The target is a Knr4/Smi1-like domain-containing protein from Pseudomonadaceae.

Target sequence: MTEDALLQDIWKILEPIEIEHFEVVAGKAEPAALERYEAELGFALPEAFRLLTLSKLGGLYITAREESWPAAKAFDVGPAWTFWCGLLVFGLAEDIPEWLSLSVQLAEVRRQGIVDFAPVLKVQSDPRYYGFRADGSLALYDGYELESCEPTDFLDLLKQEVDSLIERMDQMRTRISAR

Starting binder: RERRRYSVEELAEVAGVTLEEQRRANHEIYEVLRAYAEENPVAELGLEGMREFLDFLAENGSEEAREYLASVLEQAEEDPSVHDAFMRLLLGLR

Folding the sequences together gives this model.
């Protein structure tokens, strides 16, 4: 897959995102950073994900803007879906927050005792991680063990999670309007 | 400071469980909570709403998970910061 084809597919996935309601952050990783990460990981990431990480869409963070999706007040929480206000695709750009770092999240999952797994995607405020096994297959770490993942393709997963996030934004805007 | 922030260890101690028991219970509680949220998309998860969720957990989860959540909610009656700490741990909030 060429970088241009990959970026076109990702842009189609991201096209429905309204910048009035979402903040989107991304950052390109240096090749040396990816090489160091894979050395620490002990296996190579799938080619498409490597291309994404090295592209301007690497380290992708999509999160609801507060004026469209107010934070819950202390001791007055809403329904569960109101916490899932963003999507993180981990990356290695120098200027991204540590919690968006492939390396930091690898260390965290390893601290929990999970090996031979590269966490790469997470719904904000969801304790689960999507990631790659050493053989390149997609898996879900559910906070206890690795499970099979549906969909099995990373871009299909990204599309699914972006579409779900947009649907939840529509629900939040309806909820706010009814107040 | 008007509110205190419980560490993971402090929450486990207050609830009367080991860290391993807490991790196991939280995993199950989160799985059941996802099912609950699908069936009850408008259900609030403040202290009162979590008591209703406790009933759902009793029907759909293990006795261990139910007992842990019940203990958390009992302590949260006296200190609402316990509920806040539990929700942060359950949802992976920073």

Every structure and every shift in binding described here is a computed prediction, not a measurement.

## Mutant 1: M87L

Binder residue M87, in helix 5, rests against the target's F83. With leucine there, predicted binding is improved, and this mutant becomes the incumbent, the design to beat. L87 contacts target V77 instead, and its shorter, less flexible side chain may suit this hydrophobic patch better.

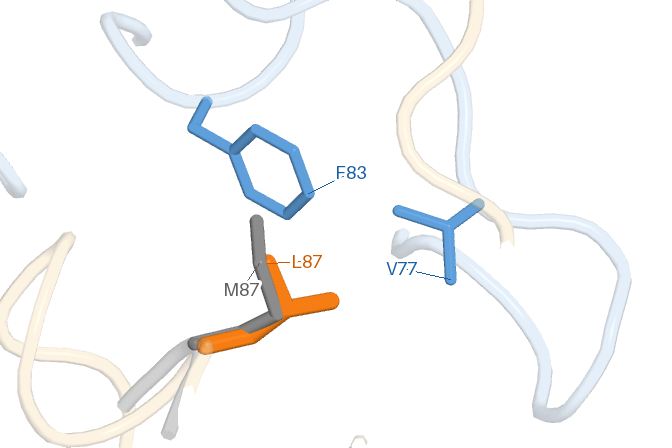
M87L beside target V77 and F83, with the old side chain gray, the new one orange and target residues blue. These views use one predicted model apiece and draw its polar contacts as dashes; the discussion ignores those that don't recur across predictions.

## Mutant 2: L93F

In the incumbent, L93 lies in the C-terminal loop and touches target F83. The mutant ranks higher and is carried forward. F93 itself only grazes target S125, but binder L33 now meets target A80, binder L91 meets target S125, and the backbone of binder R94 hydrogen-bonds to target K122. The benefit may therefore be indirect.

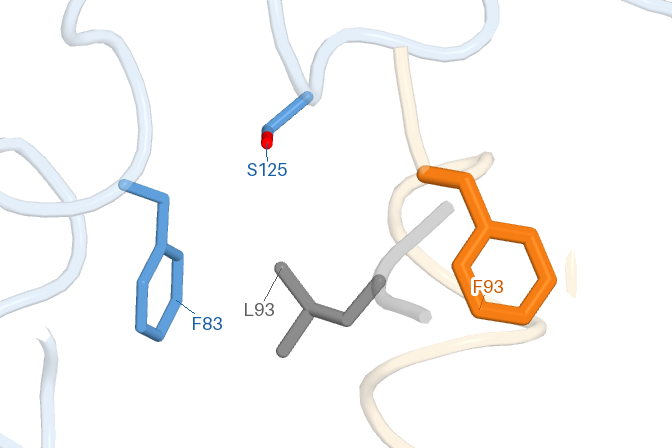
L93F with target F83 and S125.

## Mutant 3: P41Y

The binder's loop residue P41 hydrogen-bonds through its backbone to target W81. Tyrosine is predicted to diminish binding greatly, so proline stays. The mutant cannot be placed reliably on the target, leaving no contacts to interpret. Proline's rigid ring may be needed to shape the loop.

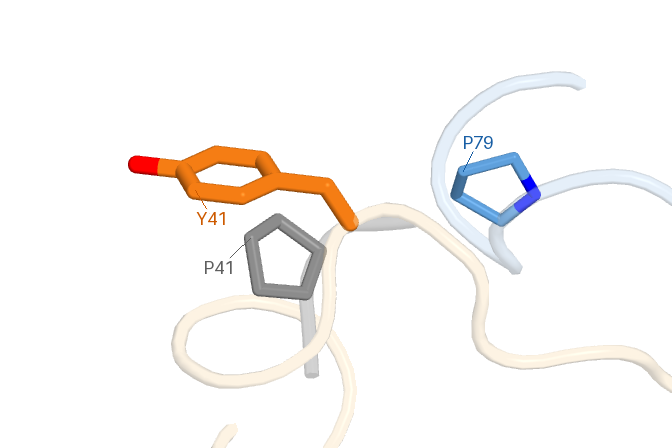
P41Y with target P79.

## Mutant 4: L91F

L91, in binder helix 5, lies against target F83 and S125 and shares a backbone hydrogen bond with D126. This mutant scores far above the incumbent and replaces it. F91 keeps those contacts and also reaches target A80 and W84. The larger aromatic ring probably fills this hydrophobic site more fully, outweighing contacts lost by binder Y30, L33 and L45.

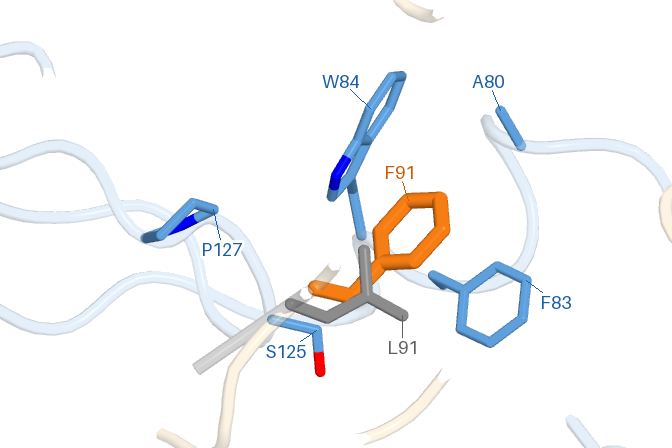
L91F with target A80, F83, W84, S125 and P127.

## Mutant 5: V8A+V42E

V8, in binder helix 1, has no lasting contact with the target, while the loop residue V42 just brushes target P79. Together the changes are predicted to boost binding, and both are kept. A8 still makes no stable contact. E42 hydrogen-bonds to target W81 and forms a salt bridge with R175, and binder E44 gains one with target R179. Position 42 looks the likelier contributor, but neither change is tested alone.

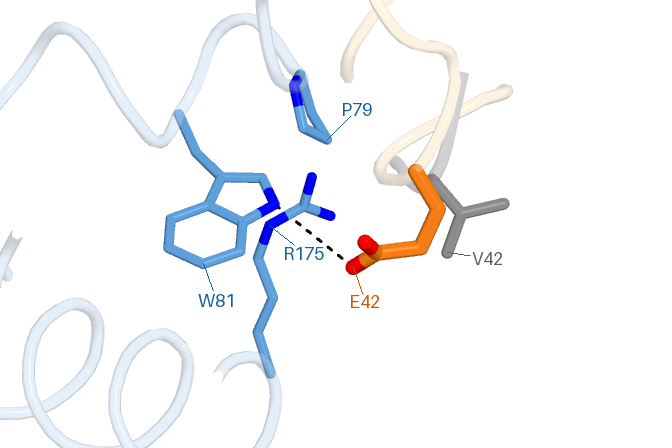
V42E with target P79, W81 and R175.

## Mutant 6: E42A

This change removes the binder carboxylate that engages target W81 and R175. Predicted binding is essentially unchanged, and the incumbent keeps E42. A42 makes only glancing contact with target P79, and the bridge from binder E44 to target R179 also disappears. These polar contacts apparently add little, perhaps because water competes for them.

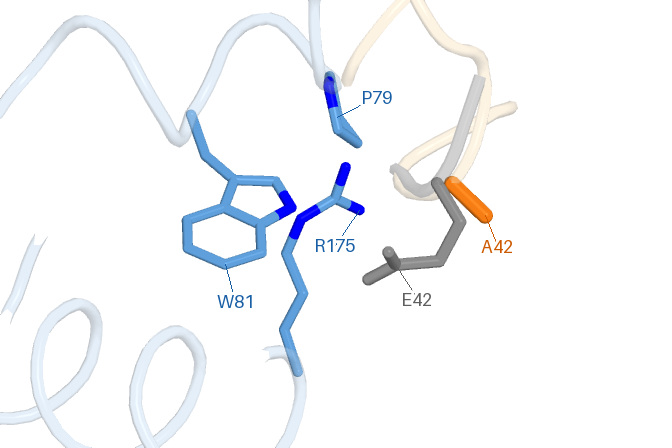
E42A with target P79, W81 and R175.

## Mutant 7: F91L

Binder F91 sits among target A80, F83, W84 and S125, its backbone bonded to D126. Going back to leucine reduces predicted binding, so F91 remains. L91 holds on to only F83 and S125, and binder E44 and L45 lose contacts too. This supports the idea that the site rewards the ring's greater reach.

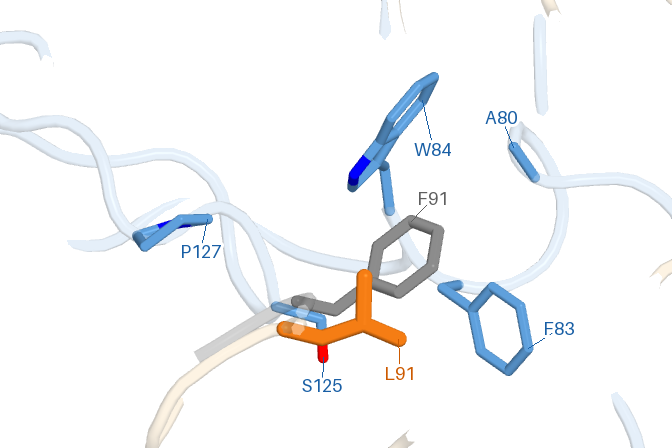
F91L with target A80, F83, W84, S125 and P127.

## Mutant 8: E42I

Isoleucine replaces the binder glutamate that pairs with target W81 and R175. The mutant ranks lower and is set aside. I42 scarcely reaches target P79, and binder R94 loses its bond to target K122, although binder F93 gains some packing. Since alanine is tolerated, lost charge is an unlikely explanation. A hydrophobic, beta-branched side chain, as in isoleucine or the original valine, may suit this loop poorly.

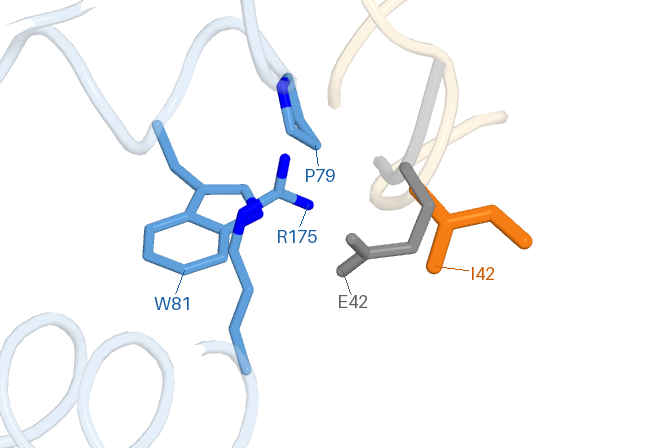
E42I with target P79, W81 and R175.

## Mutant 9: E42D

Aspartate keeps the charge of binder E42 but shortens the side chain that reaches target W81 and R175. The mutant scores about level with the incumbent, which stays. D42 loses both interactions and only skims target P79, again suggesting that they are dispensable.

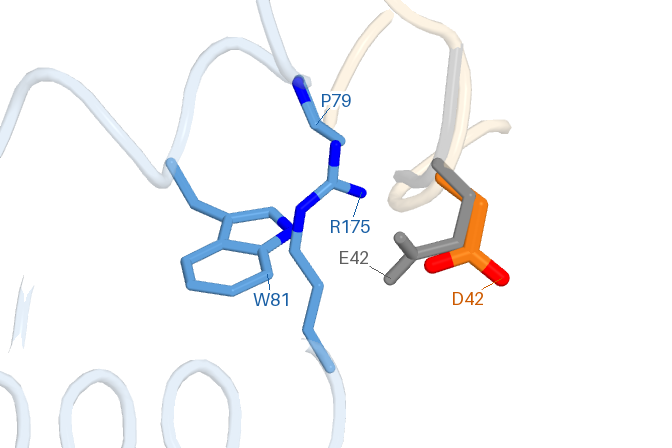
E42D with target P79, W81 and R175.

## Mutant 10: R24H

R24, in binder helix 2, leans on target Y144. Histidine leaves predicted binding about the same and is not adopted. H24 also lies against Y144, so this contact seems not to require arginine. The bridge from binder E44 to target R179 is lost without evident cost.

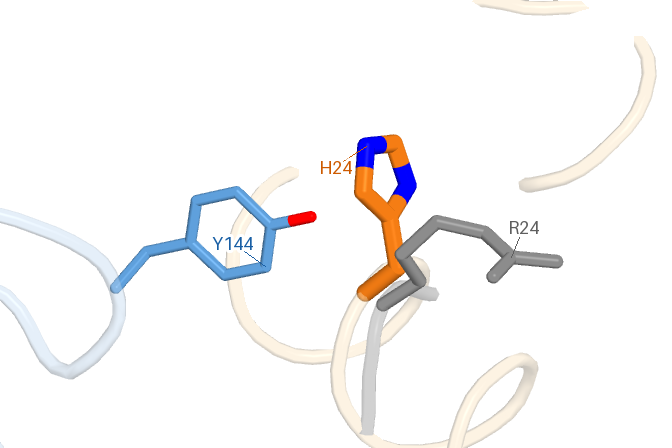
R24H with target Y144.

## Mutant 11: R3Y

R3, in the binder's N-terminal loop, touches target F75. The mutant ranks alongside the incumbent, and arginine is retained. Y3 finds no persistent partner on the target, which implies that the original contact contributes little.

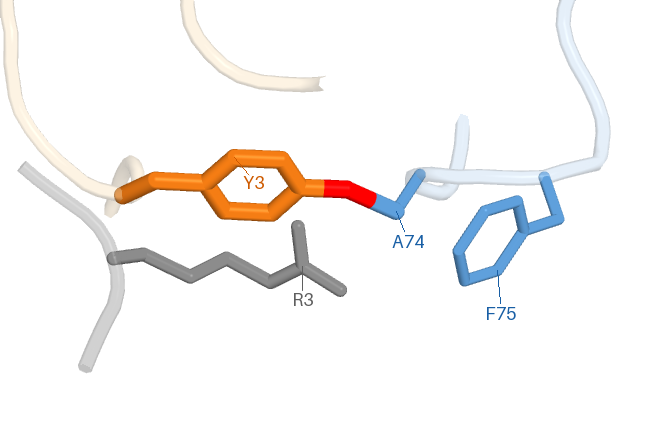
R3Y with target A74 and F75.

## Mutant 12: Y30L+R94W

Y30, in binder helix 2, hydrogen-bonds to target W84 and D126 and lies along D126, P127 and R128. The binder's last residue, R94, contacts target W99 and bonds to K122 through its backbone. Predicted binding is greatly reduced, and both changes are dropped. L30 touches only target P127, and W94 has no stable contact, though binder F93 now meets target F83. Losing tyrosine's network is a plausible cause, but the two effects cannot be separated here.

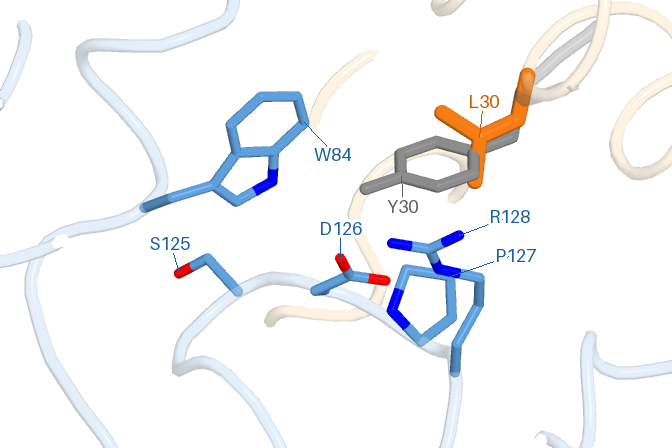
Y30L with target W84, S125, D126, P127 and R128.

## Mutant 13: E44P

The binder's loop residue E44 rests on target G78 and P79 and forms salt bridges with R175 and R179, but also sits near the negatively charged D76. With proline, predicted binding is about unchanged, and the incumbent stands. P44 makes only light contact with target V77, G78 and P79. Relief of charge repulsion may offset the lost bridges, or they may simply be worth little.

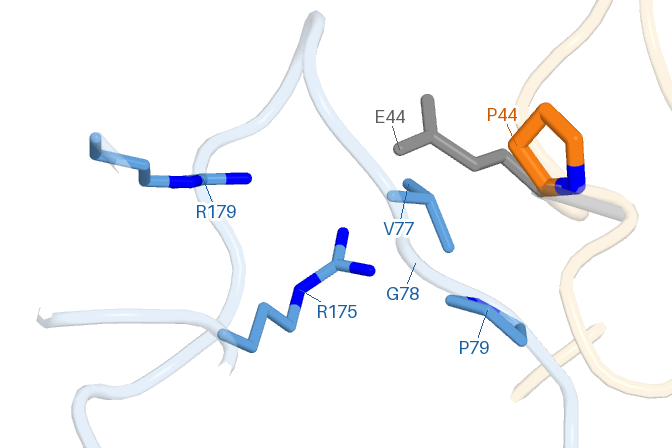
E44P with target V77, G78, P79, R175 and R179.

## Mutant 14: L45P

Next along the binder loop, L45 makes a backbone-to-backbone hydrogen bond with target G78 and nestles against P79 and A80. The mutant scores far below the incumbent and is discarded. The binder shifts on the target, P45 makes only faint contacts, and binder E42 loses its bond to target W81. Proline has no amide hydrogen and restricts the backbone, which probably disrupts the pairing with G78 just as leucine's packing is removed.

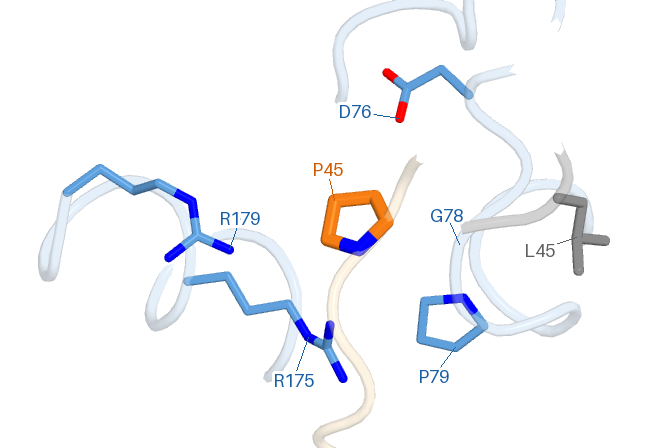
L45P with target D76, G78, P79, R175 and R179, the old binder overlaid on the new placement.

## Mutant 15: R34Y

R34, in binder helix 2, lies against target R128, bringing two positive charges together. Tyrosine ranks about the same, so R34 is kept. Y34 removes the repulsion, hydrogen-bonds to R128 and touches target W84, while binder E44 loses its bridge to target R179. The contacts do not clearly explain the lack of gain.

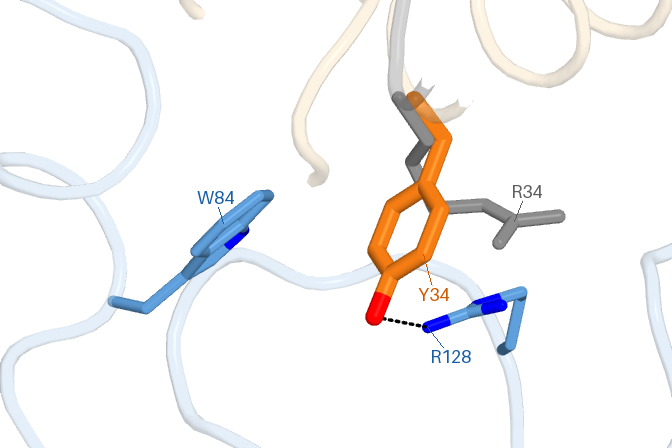
R34Y with target W84 and R128.

## Mutant 16: Y30K

Binder Y30, which bonds to target W84 and D126 and covers P127 and R128, now changes alone. Lysine is predicted to diminish binding sharply and is rejected. K30 touches only target P127. The binder moves, and although its E31 and R34 find new contacts, its R23 and H27 lose hydrogen bonds to target G143 and D142. Neither lysine nor leucine offers a flat ring tipped with a hydroxyl, which is probably what anchors helix 2 here.

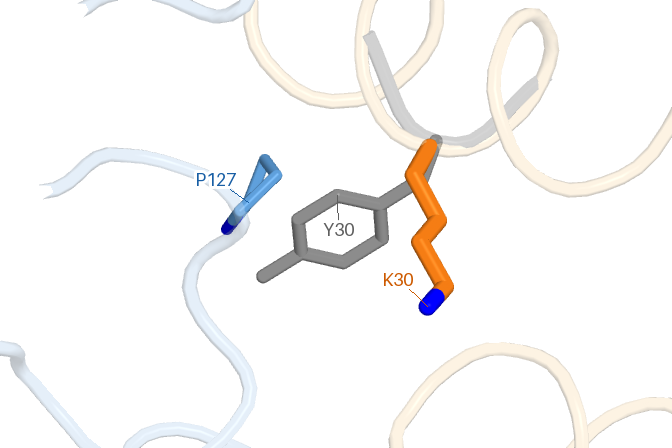
Y30K with target P127, the old binder overlaid on the new placement.

## The final design

The best design is mutant 5, which carries V8A+V42E+M87L+L91F+L93F and ranks far higher than the start in predicted binding.

Final sequence: RERRRYSAEELAEVAGVTLEEQRRANHEIYEVLRAYAEENPEAELGLEGMREFLDFLAENGSEEAREYLASVLEQAEEDPSVHDAFLRLLFGFR

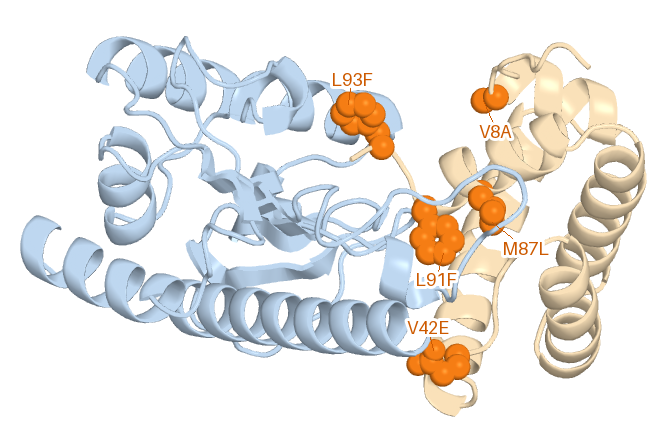
The final complex, with the target pale blue, the binder pale orange and side chains that differ from the start as orange spheres.

## What this target wants from a binder

The predictions favor two aromatic anchors on the binder: phenylalanine at 91, against target A80, F83, W84 and S125, and tyrosine at 30, hydrogen-bonded to target W84 and D126. They also favor leucine at binder position 87 and phenylalanine at 93, though the latter seems to act indirectly. In the binder loop, they favor keeping P41 and L45, whose backbones bond to target W81 and G78.

Binder positions 3, 24, 34 and 44 each tolerate the one alternative tried, and position 42 accepts glutamate, aspartate or alanine, so the modelled salt bridges appear secondary. The changes to avoid are isoleucine (and perhaps valine) at 42, tyrosine in place of P41, proline at 45, and removal of the aromatic ring at 30 or 91.